The target is an Fe-S metabolism associated domain-containing protein from the Bacteroidota/Chlorobiota group.

Target sequence: MTSPADTLDSRQRAIAEEFAFLTDWMLRYEHLIEHAKTMPPLAPEARTDDRLVRGCQSKVWLHTWQEDASGETRFRVEADSEAQIVRGLASLLVRALDGLPPDVVSDADLWFLKETGLAEHLSPNRANGLDAMVRQIREAAA

Starting binder sequence: QFRNRQEVFEAFREFYRADQDLPRDEETKREFLKEARDAFREIGYSDERAEKYAKLLYEIFIA

Predicted structure:
């Protein structure tokens, strides 16, 4: 019934609706940090240099792979960071994209970032980190 | 001079949008937190609440 593109849209809508109730920017950032807690941390041995996001001032690890299940290829992504805002952003990207077909991920329109206002209000450092994470995920899925 | 939490947030956002090269040492952290606590106290927050939101601002803009 539901296409992978519809699934991506539905996940983004759920994220945006959570933020829509939070009209104060500090509440939105607090929610982002709380969301990071739903993402399990990477084991220290999994935090390898080849998984670091290039062009991000804060250390962010992205672990991506593709797996075949039931005749379909699925893109998988895990992340971690010691910077809480960046970790929160990574957790939202994981929530939106994990388990979808690679072509859907590489072509994804991540409209929730604009709808929540987070991208507009991030400091330049955090905005650059978000862009670097998205770019690296798209490349891994391509 | 601030009337509410949103005005405090916007003041820090404007400052840190323009000047991002602050050191991440303990003295910079202490000075940031003091300034942020003072701002929240000026709008009527308790010591506990001012500390909570100052730490949140630190996470948003520095950490």
């Amino acid at each position: 019934m539901t296409s992978p593109a519809d699934t991506l849209d539905s996940r983004q809508r759920a994220i945006a609706e959570e933020f829509a109730f939070l009209t104060d920017w500090m509440l939105r950032y607090e929610h982002l940090i709380e969301h990071a807690k739903t993402m399990p941390p990477l084991a220290p041995e999994a935090r390898t240099d080849d998984r670091l996001v290039r062009g991000c001032q804060s250390k962010v690890w992205l672990h991506t792979w593709q797996e075949d299940a039931s005749g379909e290829t699925r893109f998988r992504v895990e992340a971690d960071s010691e910077a809480q805002i960046v970790r929160g952003l990574a957790s939202l990207l994981v929530r939106a994209l994990d388990g979808l077909p690679p072509d859907v991920v590489s072509d994804a329109d991540l409209w929730f970032l604009k709808e929540t206002g987070l991208a507009e209000h991030l400091s330049p450092n955090r905005a650059n980190g978000l862009d670097a994470m998205v770019r690296q995920i798209r490349e891994a899925a391509a | 001079q601030f009337r509410n939490r949103q005005e405090v947030f916007e003041a820090f956002r404007e400052f840190y949008r323009a000047d991002q090269d602050l050191p991440r040492d303990e003295e910079t952290k202490r000075e940031f937190l003091k300034e942020a606590r003072d701002a929240f106290r000026e709008i009527g927050y308790s010591d506990e609440r001012a500390e909570k939101y100052a730490k949140l601002l630190y996470e948003i803009f520095i950490a």

Every structure here is computed, and every verdict on binding comes from a prediction of the interface, not a measurement.

Q: In the starting binder, Phe9 packs against target Trp25, Met26, Tyr29 and His121, Phe40 grazes target Met26, and Glu59 meets target Gln84 and Arg126. Is combining Phe9 to Ile, Phe40 to Trp and Glu59 to Arg favourable or unfavourable for binding?

A: Strongly unfavourable, by prediction. No reliable complex emerges, so the blame cannot be divided among the mutations. The starting binder remains the reference, meaning the best design so far, on which each trial is built and against which it is judged.

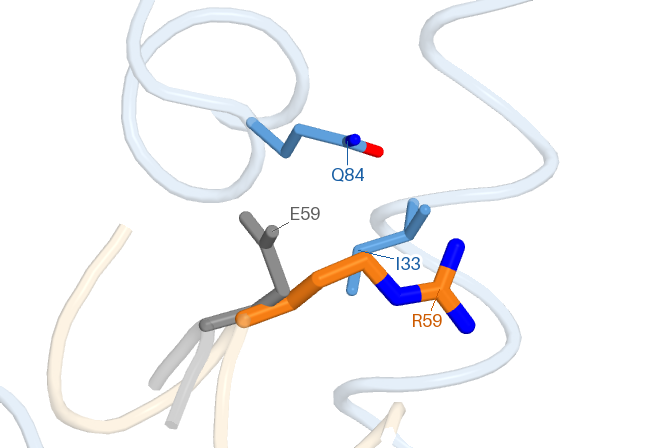
Glu59 to Arg is shown near target Ile33 and Gln84, with the old side chain gray, the new one orange and target residues blue. These views use one predicted model apiece and draw its polar contacts as dashes; some don't hold up in repeat predictions, and the text doesn't count them.

Q: Binder Tyr53, in helix 3, rests on target Met26. Is Tyr53 to Trp harmful or helpful to the complex?

A: Helpful in the model, and Trp53 enters the reference. It still rests on Met26, while binder Glu59 gains contact with target Ile33. The larger ring probably covers the greasy methionine side chain more fully.

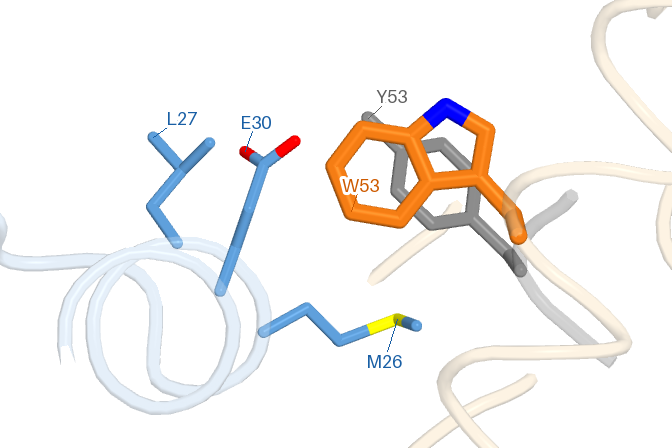
Tyr53 to Trp is shown with target Met26, Leu27 and Glu30.

Q: Binder Arg13, in helix 1, lies against target His121. How does binding shift, if at all, with Arg13 to Lys?

A: Predicted binding shifts downward, so Arg13 stays. The lysine hardly reaches His121, which suggests that arginine's longer reach and flat end suit the histidine ring in this version of the binder.

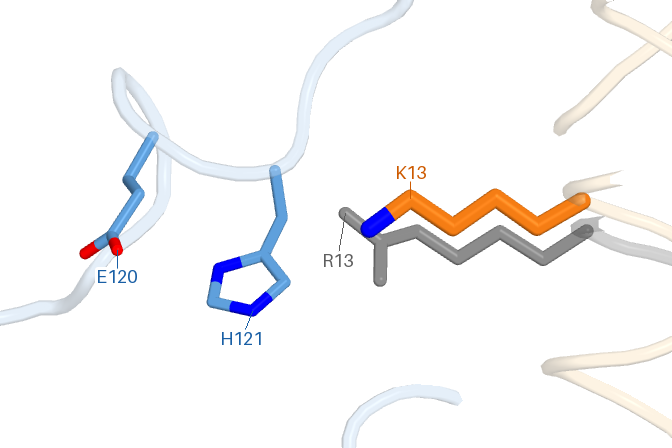
Arg13 to Lys is shown with target Glu120 and His121.

Q: Binder Arg13 touches target His121, Lys52 forms a salt bridge to target Glu30, and Glu59 meets target Ile33, Gln84 and Arg126. Do Arg13 to Lys, Lys52 to Glu and Glu59 to Asp together reduce the binder's hold?

A: Yes, the computed hold is greatly reduced, and the reference stands. Glu52 loses the salt bridge, plausibly through repulsion between two acids, and Asp59 keeps only a backbone hydrogen bond to Arg126. New hydrogen bonds from binder Lys13 and Arg17 to target His121 and Glu120, respectively, do not compensate.

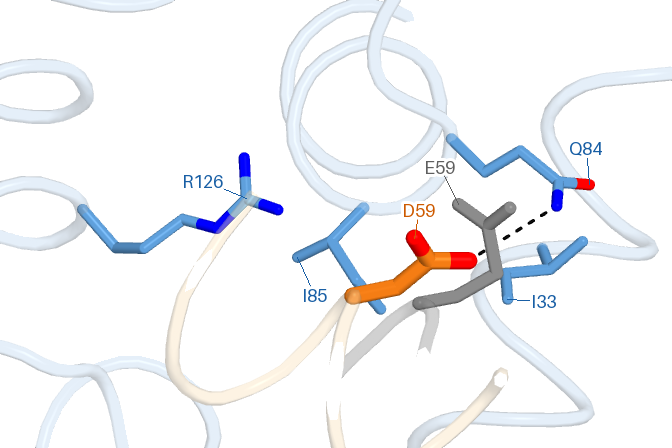
Glu59 to Asp is shown with target Ile33, Gln84, Ile85 and Arg126.

Q: Again binder Arg13 starts against target His121, and Glu59 against target Ile33, Gln84 and Arg126. Is pairing just Arg13 to Lys with Glu59 to Asp favourable or unfavourable?

A: Very unfavourable in the prediction, and neither is kept. Lys13 has no lasting contact, and Asp59 retains only Ile33. The drop exceeds that for Lys13 alone, so the shorter acid appears to add a cost in this setting.

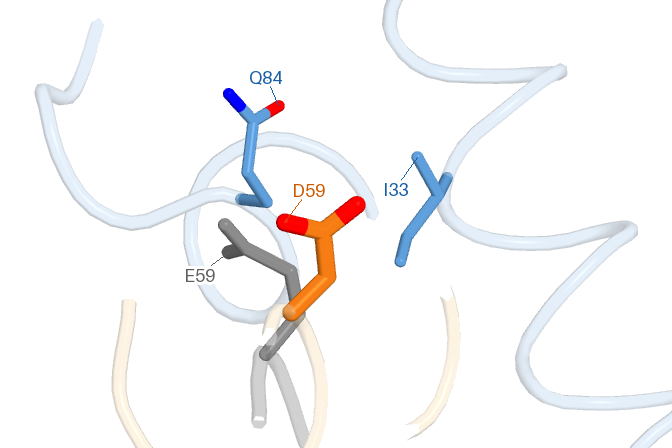
Glu59 to Asp is shown beside target Ile33 and Gln84.

Q: Binder Trp53 covers target Met26, Glu59 meets target Ile33, Gln84 and Arg126, and Ile60 touches target Tyr29 and Arg126. Are Trp53 to Tyr, Glu59 to Gln and Ile60 to Phe jointly harmful or helpful?

A: They are predicted to be very harmful and are dropped. The binder cannot be placed with confidence, leaving no new contacts to read. Undoing the earlier tryptophan gain probably contributes, but the other mutations may matter as much.

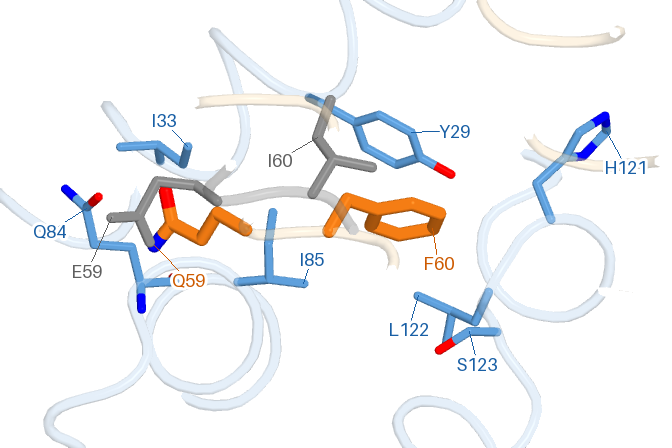
Ile60 to Phe and Glu59 to Gln are shown with target Tyr29, Ile33, Gln84, Ile85 and nearby residues.

Q: Binder Gln6 and Phe61 only brush target Asp24 and Arg126, respectively, while Ile60 leans on target Tyr29 and bonds through its backbone to Arg126. Which way, if any, does binding move with Gln6 to Lys, Ile60 to Gln and Phe61 to Trp?

A: It moves far downward in the model, and the reference is unchanged. No dependable arrangement is found. A polar amide may be a poor substitute for isoleucine against Tyr29, though this trial does not isolate that change.

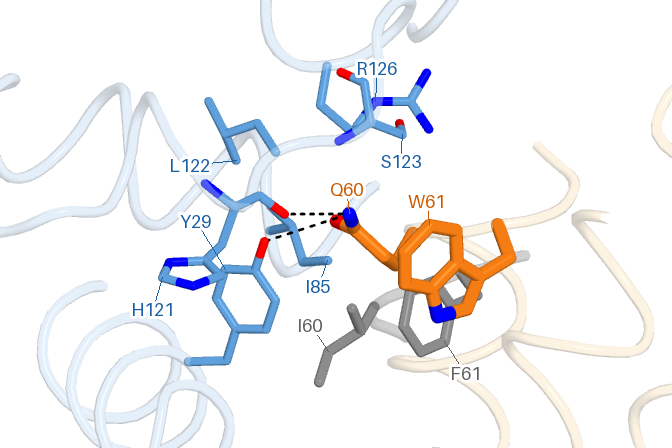
Ile60 to Gln and Phe61 to Trp are shown with target residues including Tyr29, Ile85 and Arg126.

Q: Binder Phe9 sits among target Trp25, Met26, Tyr29 and His121, Arg13 shares that histidine, and Ile62 grazes target Arg126. Do Phe9 to Val, Arg13 to His and Ile62 to Glu loosen the hold?

A: Yes, the expected hold is much weaker, so all are discarded. The complex has no trustworthy structure. Both trials that put a smaller, branched side chain at position 9 end this way, hinting that the ring matters, although each carries other mutations.

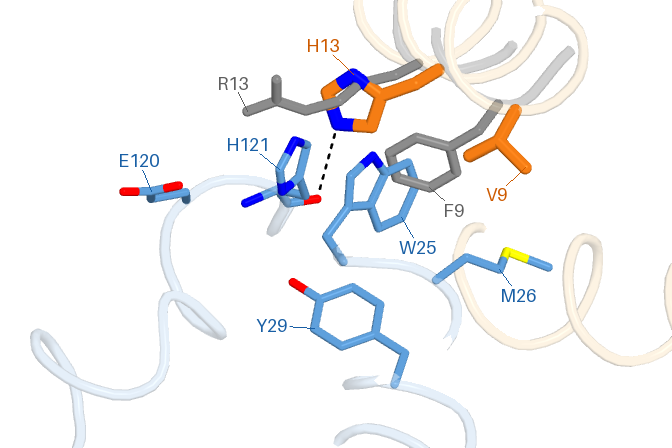
Phe9 to Val and Arg13 to His are shown with target Trp25, Met26, Tyr29, Glu120 and His121.

Q: Binder Gln6 makes glancing contact with target Asp24. Is Gln6 to Asn favourable or unfavourable for binding?

A: Neither; the prediction looks neutral, and the reference keeps Gln6. Asn6 only skims target Asp24 and Trp25, so one loosely engaged amide seems to replace another.

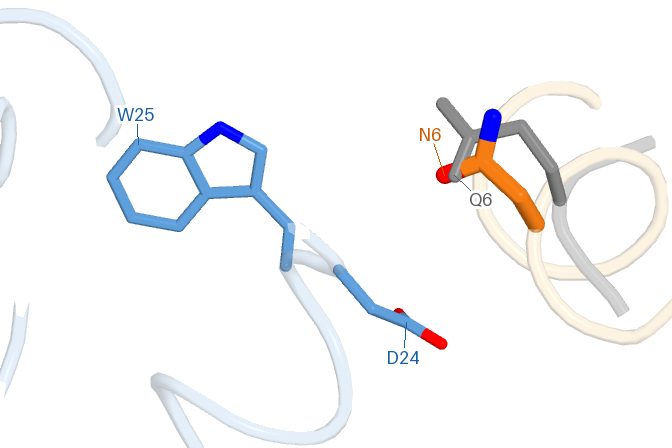
Gln6 to Asn is shown with target Asp24 and Trp25.

Q: Neither Glu10 nor Arg49 of the binder has a consistent target contact. Does Glu10 to Phe with Arg49 to Lys harm or help the complex?

A: It helps the modelled complex, and both mutations join the reference. Phe10 packs against target Trp25 and His121, while Lys49 stays unengaged. Binder Gln6 now touches target Asp24 and hydrogen-bonds to the Trp25 backbone, and Trp53 reaches target Leu27. A new ring against two aromatic target residues is the likelier explanation, though neither mutation is tested alone.

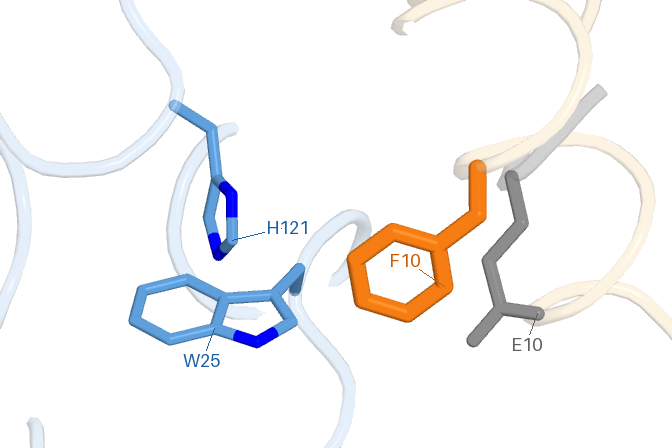
Glu10 to Phe is shown with target Trp25 and His121.

Q: Binder Gln6 engages target Asp24 and Trp25, Arg17 hydrogen-bonds to the backbone of target Glu120, and binder Gln20 has no regular partner. How does binding respond to Gln6 to Asn, Arg17 to Lys and Gln20 to Glu?

A: Computed binding shifts downward, and none is adopted. Asn6 and Lys17 both lose their bonds to the target backbone, perhaps because they are shorter. Glu20 picks up target Pro124, but binder Trp53 leaves target Leu27.

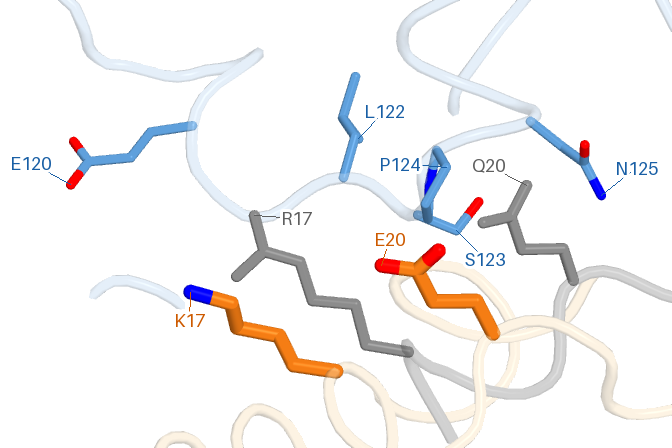
Arg17 to Lys and Gln20 to Glu are shown with target Glu120 and the stretch from Leu122 through Asn125.

Q: Binder Gln20 has no settled contact, and Ile62 lightly touches target Arg126. Do Gln20 to His and Ile62 to Asp reduce how well the binder holds on?

A: Yes, the predicted hold is reduced, and the reference stands. His20 stays free, while Asp62 gains a salt bridge to Arg126 and backbone hydrogen bonds to target Ser123 and Arg126. These added contacts do not explain the decline.

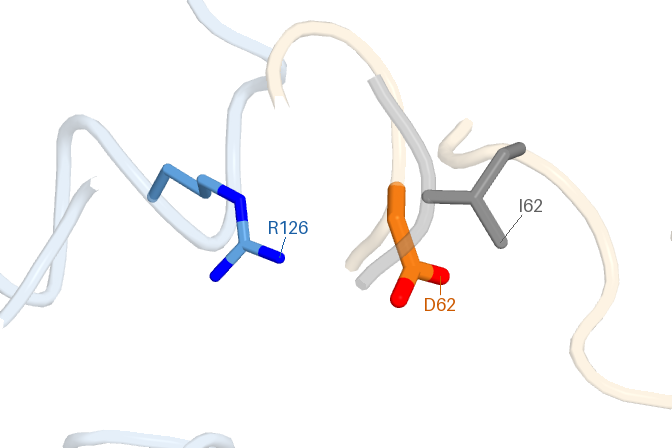
Ile62 to Asp is shown with target Arg126.

Q: Binder Gln6 contacts target Asp24 and Trp25, Phe40 in helix 2 rests on target Met26, and the Ala63 backbone bonds to target Arg126. Is the set Gln6 to Ile, Phe40 to Ile and Ala63 to Lys favourable or unfavourable?

A: Highly unfavourable, as computed, and it is set aside. No convincing complex is obtained. Isoleucine cannot supply the side-chain hydrogen bond of Gln6 and may cover Met26 less well than Phe40, but the cause is unresolved.

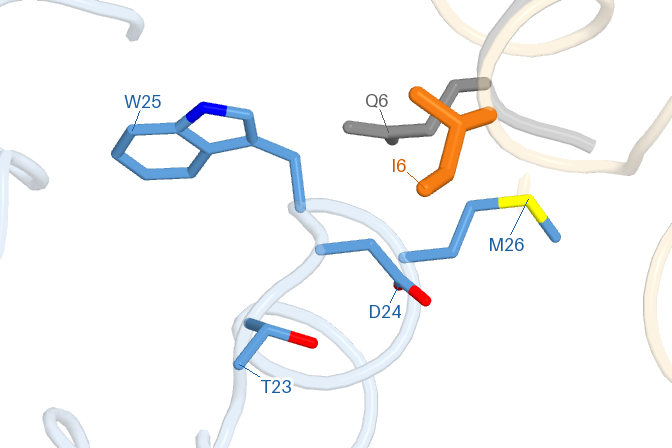
Gln6 to Ile is shown with target Thr23, Asp24, Trp25 and Met26.

Q: Binder Phe10 lies against target Trp25 and His121, and Ile62 grazes target Arg126. Is Phe10 to Leu with Ile62 to Val harmful or helpful?

A: Harmful, the model says, so neither is carried forward. Val62 still grazes Arg126, but Leu10 makes no stable contact, and binder Gln6 loses its grip on target Asp24 and Trp25. Hydrophobicity alone seems insufficient at position 10, where a ring's size and flat face probably count.

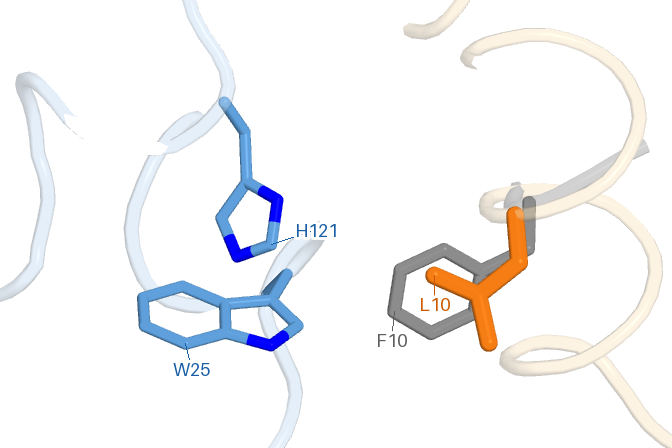
Phe10 to Leu is shown with target Trp25 and His121.

Q: Binder Arg5 forms a salt bridge to target Asp24 and touches target Met26, Gln6 engages target Asp24 and Trp25, and Glu59 meets target Gln84 and Arg126. How does binding shift, if at all, with Arg5 to Ser, Gln6 to Asn and Glu59 to Asp?

A: Predicted binding shifts upward, and all three enter the reference. Ser5 hydrogen-bonds to Asp24, and Asn6 to the backbone of target Thr23 and Trp25. Asp59 bonds to the backbone of target Ile85 and forms a salt bridge with Arg126. Binder Lys49 and Trp53 also engage target Glu30, although binder Phe9 leaves Met26 and binder Ile60 and Ala63 lose their bonds to Arg126.

The shorter side chains may let the binder settle differently. Asn6 was neutral alone and Asp59 appeared in losing designs, so their value probably depends on the surrounding sequence.

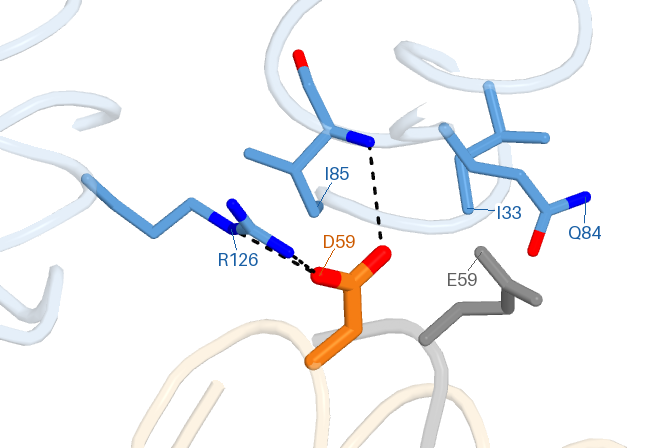
Glu59 to Asp is shown among target Ile33, Gln84, Ile85 and Arg126.

Q: Binder Phe2 has no persistent contact, while Arg13 now both touches and hydrogen-bonds to target His121. Do Phe2 to Tyr and Arg13 to Lys weaken the hold?

A: No, the modelled hold is about the same, and the reference is retained. Tyr2 remains unengaged, and binder Arg17 loses its bond to target Glu120. Lys13 preserves both interactions with His121, which may be why it is tolerated here.

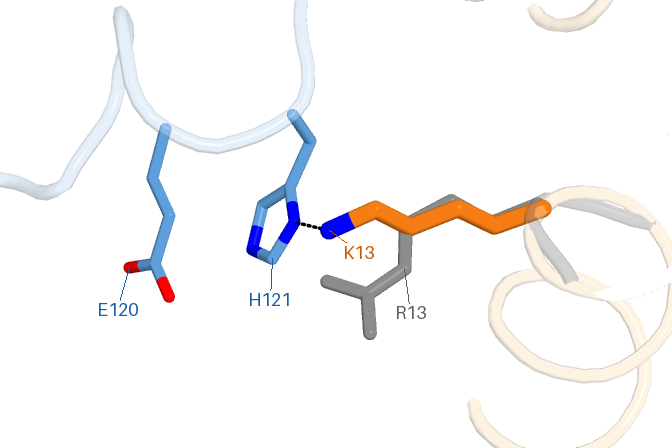
Arg13 to Lys is shown beside target Glu120 and His121.

Q: Binder Phe10 touches target Trp25 and His121, Arg13 bonds to that histidine, and Ile60 nestles among target Tyr29, Ile85, His121 and Leu122. Are Phe10 to Asn, Arg13 to Asn and Ile60 to Gln together favourable or unfavourable?

A: Unfavourable by a wide predicted margin, and none is kept. Both asparagines disengage. Gln60 makes hydrogen bonds to Tyr29 and the His121 backbone, but both it and binder Leu56 lose Ile85. The new polar bonds apparently cannot replace the lost packing.

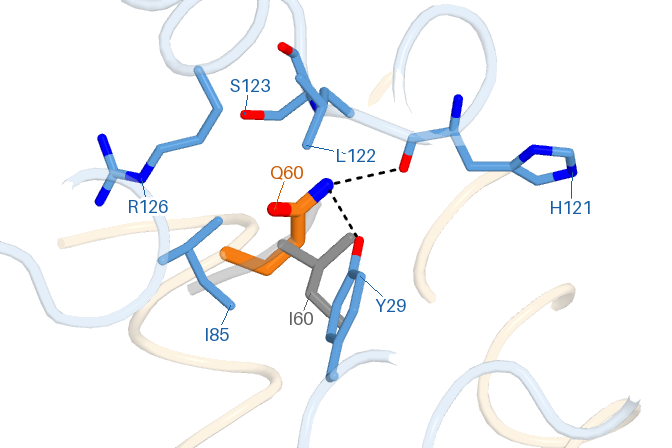
Ile60 to Gln is shown with target Tyr29, Ile85, His121, Leu122, Ser123 and Arg126.

Q: Binder Arg13 rests against target His121 and hydrogen-bonds to it. Is Arg13 to Lys alone harmful or helpful in the present reference?

A: Neither; it is computed to be roughly neutral, and Arg13 stays. Lys13 keeps both interactions, though binder Arg17 again releases target Glu120. The same mutation hurt earlier, when lysine scarcely reached His121, so the intervening changes may have brought the histidine within range.

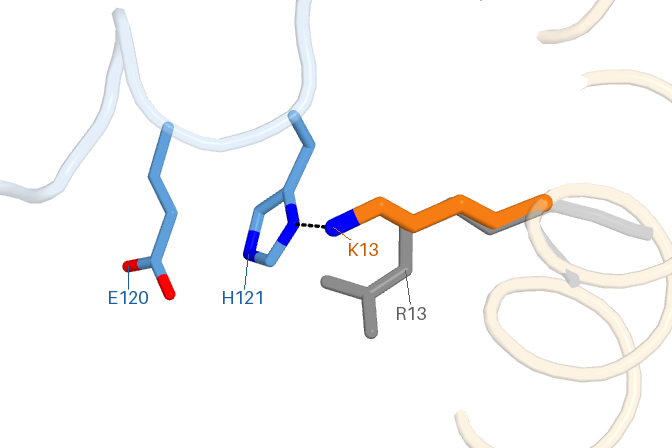
Arg13 to Lys is shown near target Glu120 and His121.

Q: Binder Ser5, in helix 1, hydrogen-bonds to target Asp24. Can you tell how binding shifts, if at all, with Ser5 to Pro?

A: It shifts downward in the prediction, so Ser5 remains. Pro5 touches target Asp24 and Met26 but cannot donate a hydrogen bond, a likely source of the loss. Farther off, binder Lys49 and Ala63 lose their links to target Glu30 and Ser123, respectively.

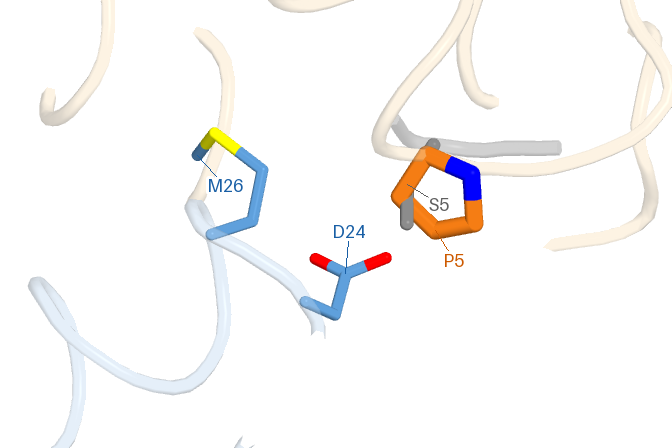
Ser5 to Pro is shown with target Asp24 and Met26.

The best design overall carries Arg5 to Ser, Gln6 to Asn, Glu10 to Phe, Arg49 to Lys, Tyr53 to Trp and Glu59 to Asp. Its predicted binding is far better than that of the starting binder, and its interface is modelled with confidence.

Final binder sequence: QFRNSNEVFFAFREFYRADQDLPRDEETKREFLKEARDAFREIGYSDEKAEKWAKLLYDIFIA

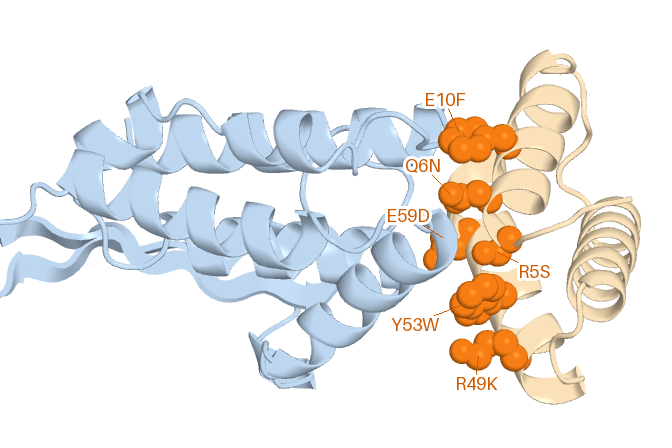
The whole final complex is shown with the target pale blue, the binder pale orange and side chains that differ from the start as orange spheres.

Against this target, the predictions favour an aromatic and hydrophobic centre. In binder helix 1, Phe9 and Phe10 present rings to target Trp25 and His121, with Phe9 also reaching target Tyr29. Binder Phe40, Trp53, Leu56 and Leu57 surround target Met26, and tryptophan does better than tyrosine at position 53. Binder Ile60 supplies a nonpolar side chain among target Tyr29, Ile85, His121 and Leu122.

Around that centre, they favour polar side chains of suitable length. The binder's short Ser5, Asn6 and Asp59 succeed as a set, the first two along target Thr23 through Trp25 and the last at target Ile85 and Arg126. Long basic residues at binder positions 13 and 17 serve target His121 and the Glu120 backbone, with lysine tolerated at 13 only in the later design. Binder Lys49 and Lys52 complement the negative charge of target Glu30.

The predictions disfavour proline at binder position 5. On evidence from combined mutations, they also discourage shrinking the rings at 9 and 10, making 60 polar, or placing an acid at 52 or 62. Extra polar contacts do not guarantee better predicted binding, and a mutation's effect can change as the rest of the binder changes.